Mutating a nanobody against the enamine deaminase RidA

The target is the enamine deaminase RidA from Roseobacteraceae: MIERTNPTTLSASVDYGYSQLTAISATSKIVFVSGQLGDFADGQKAEGFEKQVGRSFENLRLALEAVGSGPEKVVKVTILVVGHTEDRLAIVSEHRRRFFGDARPASTLIPVQRLAGDWMEFEIDAVAVV

The starting binder is a nanobody (VHH), numbered sequentially along its chain: QVQLVESGGGLVQAGGSLRLSCAASRRDLGFPIIAWFRQAPGKEREFVAKIVWLFGWATYGDSVKGRFTISRDKGKNTVYLQMDSLKPEDTAVYYCAAVEGRRRSELPEVYDYWGQGTQVTVSS

A model of the two together, with the target as the first chain:
Amino acid sequence: MIERTNPTTLSASVDYGYSQLTAISATSKIVFVSGQLGDFADGQKAEGFEKQVGRSFENLRLALEAVGSGPEKVVKVTILVVGHTEDRLAIVSEHRRRFFGDARPASTLIPVQRLAGDWMEFEIDAVAVV
Amino acid sequence: QVQLVESGGGLVQAGGSLRLSCAASRRDLGFPIIAWFRQAPGKEREFVAKIVWLFGWATYGDSVKGRFTISRDKGKNTVYLQMDSLKPEDTAVYYCAAVEGRRRSELPEVYDYWGQGTQVTVSS
Repeated sequence: MIERTNPTTLSASVDYGYSQLTAISATSKIVFVSGQLGDFADGQKAEGFEKQVGRSFENLRLALEAVGSGPEKVVKVTILVVGHTEDRLAIVSEHRRRFFGDARPASTLIPVQRLAGDWMEFEIDAVAVV
Repeated sequence: QVQLVESGGGLVQAGGSLRLSCAASRRDLGFPIIAWFRQAPGKEREFVAKIVWLFGWATYGDSVKGRFTISRDKGKNTVYLQMDSLKPEDTAVYYCAAVEGRRRSELPEVYDYWGQGTQVTVSS
């Protein structure tokens, strides 16, 4: 069970699709999901920022399913964005909202100069429970 | 330095519709939340609706859910409040307000910028 807490002593987060705090029991099985990119198992790559975001979230869903988890069981995400702008923030935030719904994980977004390869414009990792 | 100007108020019969506009100066507020509040004579200001400007995500007060729709046009720096199925109890001065985002945003005291208000009168 994930406890989601948004104290009034901190800035509002729910309006922006994330929780200030998420807590899990010490008895939980914790899964660390590697950063997901906008690629396919056969080596193809989604073209363009928004398609990479969409594909990266699909890959996150596939990773969670592989261990019997799902979006509602995600505790924390870290989001890496190349060429961050307000337009890109809006794209990412809408995909995050659709993916997590009311299960708002803790979230950090980090603008980065470059990811591992030049084609990579977006990466997301997660911590989840089973 | 942010100026908010409401328009579109007026007299309307019960069951009717009205659309309010809130035009903002083109000053950057970061990630603002824009809200509508209303105040009937002798009452405190009541939260009506808010919109997260960047995302277009809306939240509504219980008394207006399903009847009112908040939206924005980024090109015109304008927030709209579409009010449908109006009732006499919707009669009030409607205020547009803005706050830098990431603050608790349903209480009027947290809003930094306010318009002058526009009167909406709903006749029975």

All structures here are computed, so read every effect on binding as a prediction, not a measurement.

The first variant changes the binder's L to I at position 54, in CDR2. Its predicted binding is about equal to that of the parent, the best design so far. L54 rests against the target's helical residues E86 and L89, while isoleucine reaches only E86. Losing the L89 contact appears to cost little, and the parent stays.

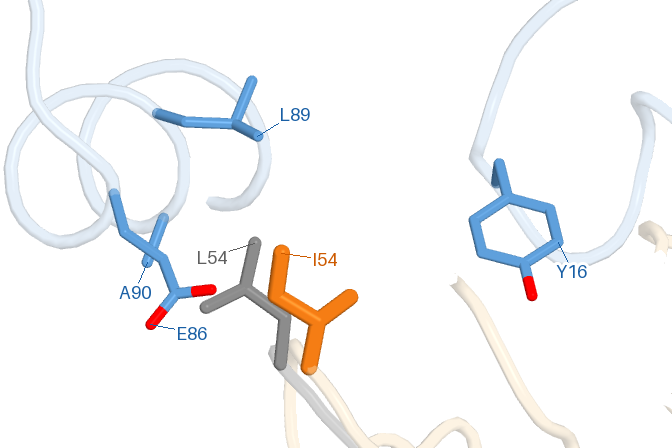
L54I beside target Y16, E86, L89 and A90, with the old side chain gray, the new one orange and target residues blue. These views use one predicted model apiece and draw its polar contacts as dashes; some don't hold up in repeat predictions, and the text doesn't count them.

With W to D at position 57, also in CDR2, the binder is predicted to bind far less strongly. W57 lies against target D15, Y16, S93 and R97 and hydrogen-bonds to E94. The variant cannot be placed reliably on the target. Aspartate probably covers too little of this surface and brings a negative charge near two acidic residues, so W57 is kept.

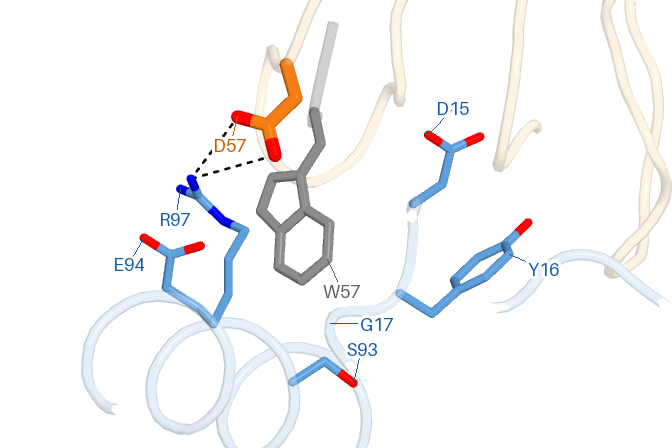
W57D with target D15, Y16, G17, S93, E94 and R97.

Next comes F to R at position 55 in CDR2. The predicted outcome is a large loss of affinity. F55 sits on target Y16, L89, A90 and S93, a largely nonpolar patch, and with arginine no dependable binding arrangement emerges. Burying a charged group there would likely cost more in lost hydration than the patch could repay. The parent is unchanged.

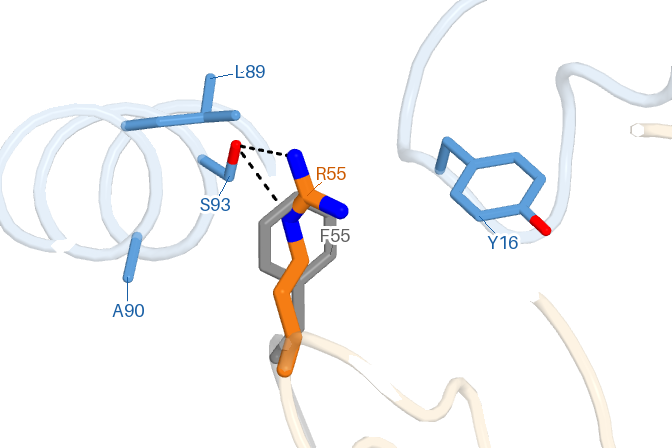
F55R with target Y16, L89, A90 and S93.

One variant combines F to M at position 31 in CDR1 with R to K at positions 102 and 104 in CDR3. Together they boost predicted binding. M31 keeps the backbone hydrogen bond and packing that F31 has with target Y16, but gives up L89. K102 only grazes target A12, losing R102's backbone hydrogen bond to it and its packing on Y16. K104 loses R104's faint contacts with target T8 and A12.

The gains lie elsewhere: the binder's G101 takes over the backbone bond to A12, W57 reaches target G17, and K74 forms a salt bridge with target D87. This suggests that the binder settles differently, though no single mutation can be credited. The variant becomes the parent.

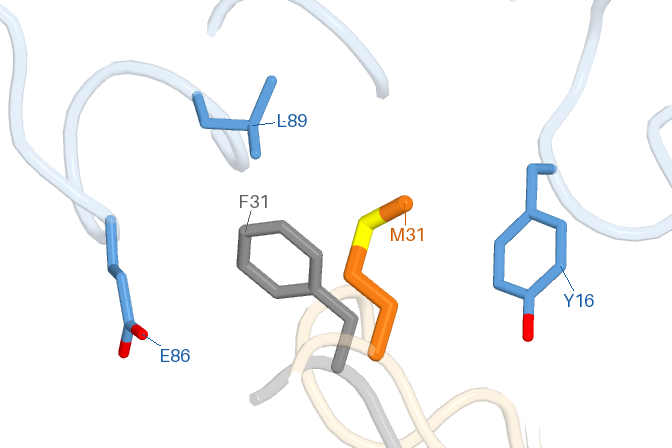
F31M with target Y16, E86 and L89.

After K to R at position 50 in CDR2, the modelled binding is likely weaker than the parent's. K50 forms a salt bridge with target D15, whereas the arginine variant has no trustworthy placement. Since the charge is preserved, the bridge may depend on lysine's reach and compact tip. K50 stays.

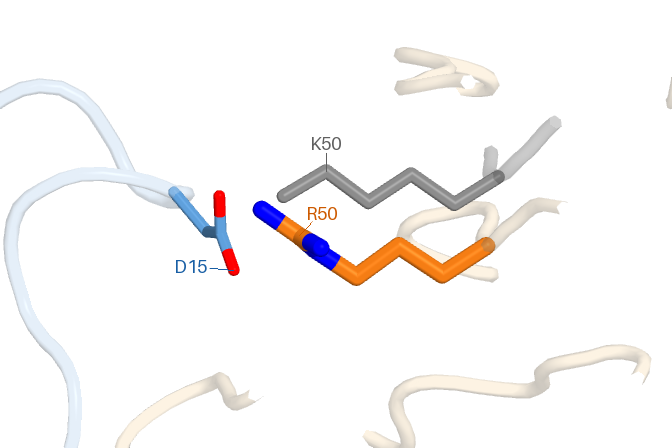
K50R with target D15.

Carrying I to R at position 33 in CDR1, L to N at position 54 and G to S at position 101, the binder is expected to bind much less strongly. In the parent, I33 presses against target D15 and Y16, L54 meets E86 and L89, and G101 bonds to the A12 backbone. The variant yields no reliable complex. Replacing two hydrophobic contacts with polar groups is a plausible cause, but the three effects cannot be separated. None is carried forward.

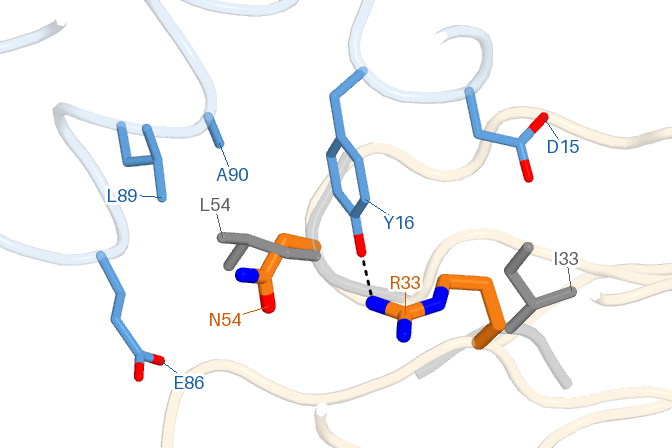
I33R and L54N with target D15, Y16, E86, L89 and A90.

For W to Y at position 57, the prediction is a large drop in affinity. W57 here spans target Y16, G17, S93 and R97 and donates a hydrogen bond to E94. Tyrosine, like aspartate, leaves the binding arrangement uncertain. An aromatic ring alone seems insufficient, and the site probably needs the broad indole with its particular placement of an NH. The parent stays.

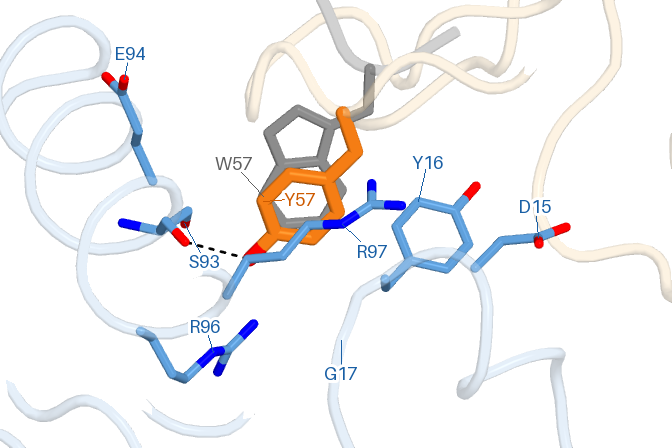
W57Y with target D15, Y16, G17, S93, E94, R96 and R97.

In this binder, G to R at position 101 in CDR3 leaves predicted binding about the same. Arginine retains glycine's backbone bond to target A12. It adds hydrogen bonds to target S11 and Y18, packing on S11 and Y16, and a backbone hydrogen bond to Y16. The new contacts may only offset the cost of immobilizing and dehydrating a long side chain. G101 is retained.

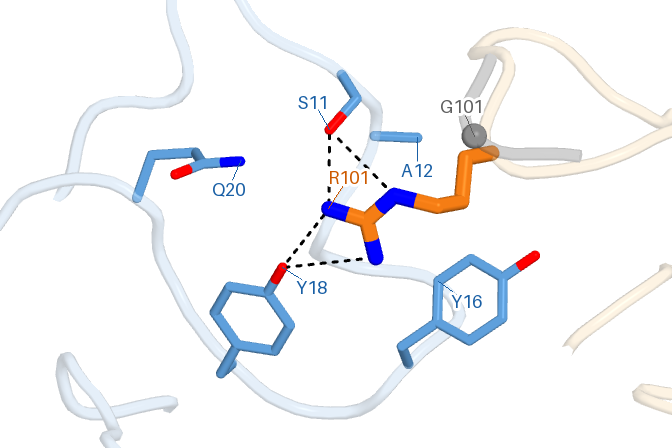
G101R with target S11, A12, Y16, Y18 and Q20.

With R to Y at position 103 in CDR3, the modelled binding likely matches the parent's. R103 lies along the target's N-terminal loop, touching N6, T8 and A12 and hydrogen-bonding to the backbone of P7, L10 and S11. Tyrosine keeps the packing, extends it to S11 and V14, and bonds to the S11 and S13 backbone and the S13 side chain. One network apparently substitutes for the other, and the parent stays.

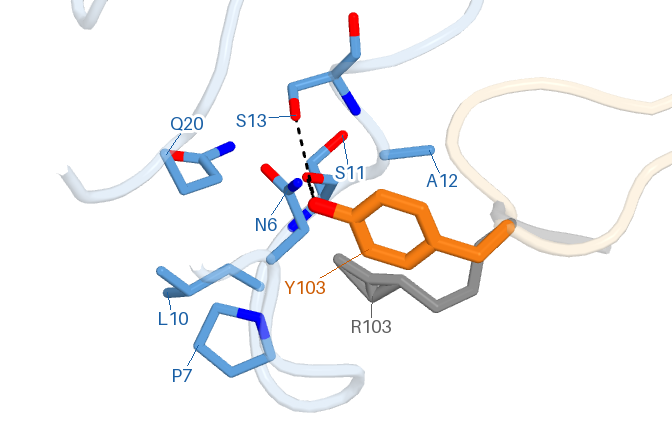
R103Y with target N6, P7, L10, S11, A12, S13 and Q20.

Given L to I at position 54 again, now in the current parent, the binder is predicted to bind with similar strength. This time isoleucine preserves both of leucine's contacts, target E86 and L89, and the binder's G101 gains a backbone hydrogen bond to target Y16. The two side chains look interchangeable here, and L54 remains.

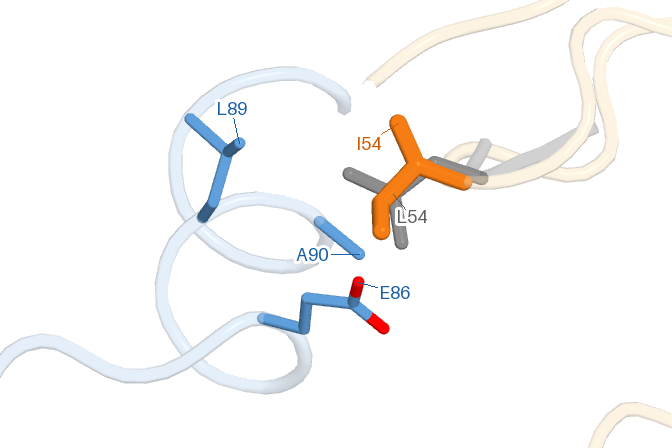
L54I with target E86, L89 and A90.

The next mutation is R to Q at position 103. The predicted outcome is a gain of affinity. Glutamine lies against target N6, T8, S11 and A12. It drops arginine's bonds to the P7 and L10 backbone, keeps the one to S11, and bonds to both backbone and side chain of S13. Elsewhere, binder V52 gains target D15 and K104 gains T8, while the L54–L89, W57–G17 and K74–D87 binder–target contacts disappear.

A neutral amide can both donate and accept hydrogen bonds, which may suit this polar loop. Tyrosine makes very similar contacts without a gain, however, so contacts alone do not explain the advantage. The Q103 variant becomes the parent.

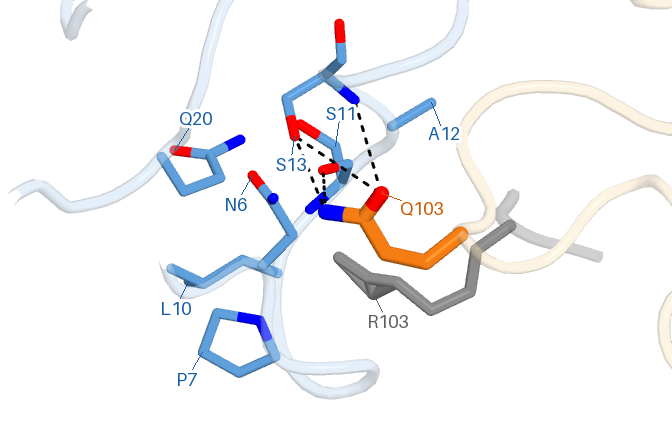
R103Q with target N6, P7, L10, S11, A12, S13 and Q20.

Changing Q to G at position 103 reduces predicted binding. Glutamine's packing and hydrogen bonds along the target loop shrink to a slight brush with A12. Binder V52 and K104 also lose target D15 and T8, although L54 regains L89. The position seems to need a side chain that reaches the loop, so Q103 stays.

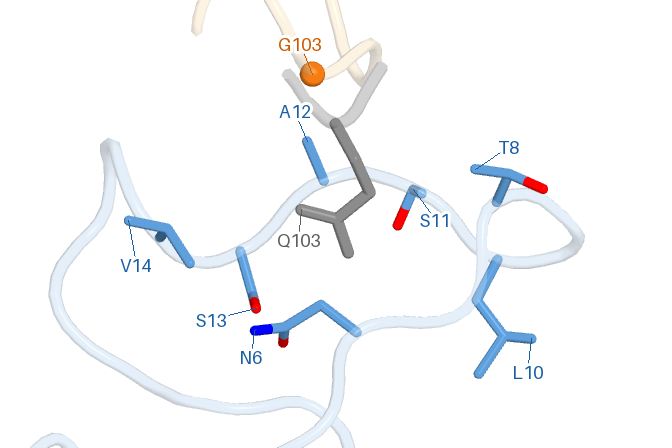
Q103G with target N6, T8, L10, S11, A12, S13 and V14.

With I to L at position 33, F to I at position 55 and G to S at position 101, the modelled binding is likely far weaker than the parent's. L33 hardly reaches target D15, on which I33 rests, while I55 meets the same four target residues as F55. S101 loses the backbone bond to A12 and only skims S11, A12 and Y16.

Binder M31 also loses its hydrogen bond to target Y16, and Q103 its bond to the S13 backbone. New contacts from W57 to target G17 and K74 to target E86 seem not to compensate. The fit appears looser, though no one mutation can be blamed, and the parent is kept.

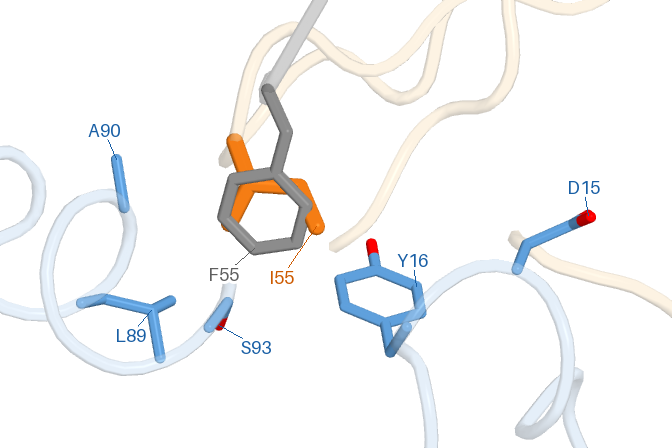
F55I with target D15, Y16, L89, A90 and S93.

Bearing K to L at position 50, L to G at position 54 and Q to R at position 103, the binder is predicted to bind far less strongly. No convincing complex forms. Leucine cannot make K50's salt bridge to target D15, glycine has no side chain to rest on target E86, and arginine reverses the earlier gain at the target loop. Any of these could contribute, and the parent stays.

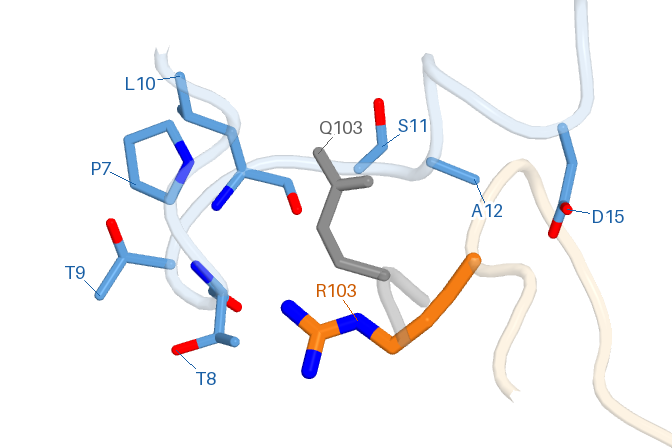
Q103R laid onto the earlier design's pose, with target P7, T8, T9, L10, S11, A12 and D15.

For P to I at position 32 in CDR1, the predicted outcome is higher affinity. P32 makes only marginal contact with target Y16, I32 makes no consistent target contact, and binder Q103 loses its bond to the S13 backbone. The contacts do not explain the gain. Removing proline's backbone constraint may let CDR1 position its neighbors better. This variant becomes the parent.

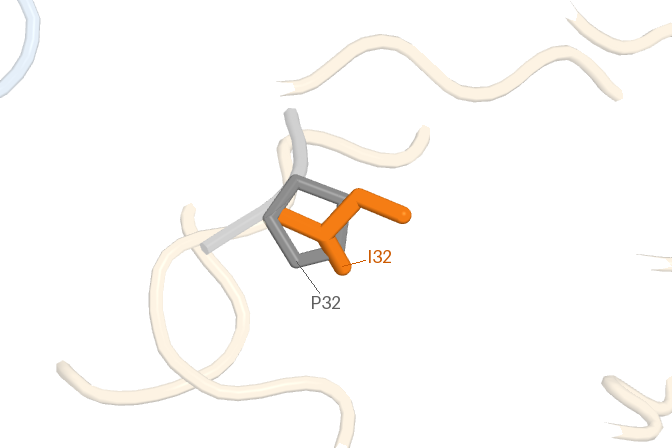
P32I, with no target residue close enough to be drawn.

In this parent, L to E at position 54 lowers predicted binding. L54 leans on target E86, but glutamate makes no stable contact, and binder F55 loses target L89. Repulsion between the two glutamates is a likely reason. L54 is kept.

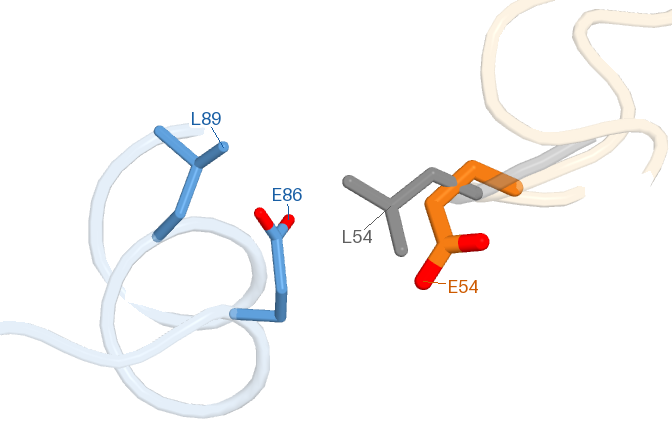
L54E with target E86 and L89.

The best design overall carries F31M, P32I, R102K, R103Q and R104K. It is predicted to bind far better than the starting nanobody, with moderate confidence in the modelled interface.

Its sequence is: QVQLVESGGGLVQAGGSLRLSCAASRRDLGMIIIAWFRQAPGKEREFVAKIVWLFGWATYGDSVKGRFTISRDKGKNTVYLQMDSLKPEDTAVYYCAAVEGKQKSELPEVYDYWGQGTQVTVSS

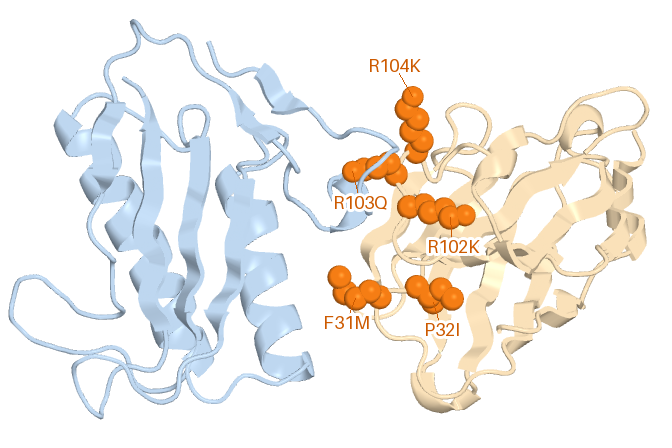
The whole final complex, with the target pale blue, the binder pale orange and side chains that differ from the start as orange spheres.

The predictions favor a binder that covers the target's helical surface with large aromatic side chains: tryptophan at 57 across D15, Y16, S93 and R97, bonding to E94, and phenylalanine at 55 on L89, A90 and S93. Lysine at 50 is preferred for the salt bridge with target D15, which binder I33, V52 and S105 also contact. Binder M31 holds target Y16 through packing and a backbone hydrogen bond. Position 54, beside target E86, accepts leucine or isoleucine.

Along the target's N-terminal loop, the models favor neutral, polar glutamine at binder position 103, bonding to S11 and S13, alongside a backbone bond from position 101 to A12. Isoleucine outperforms proline at 32, apparently indirectly.

They disfavor aspartate or tyrosine at 57, arginine at 55 or 50, glutamate at 54 and glycine at 103. The binder's D28 remains close to the like-charged target E86, a possible weakness that no variant tests.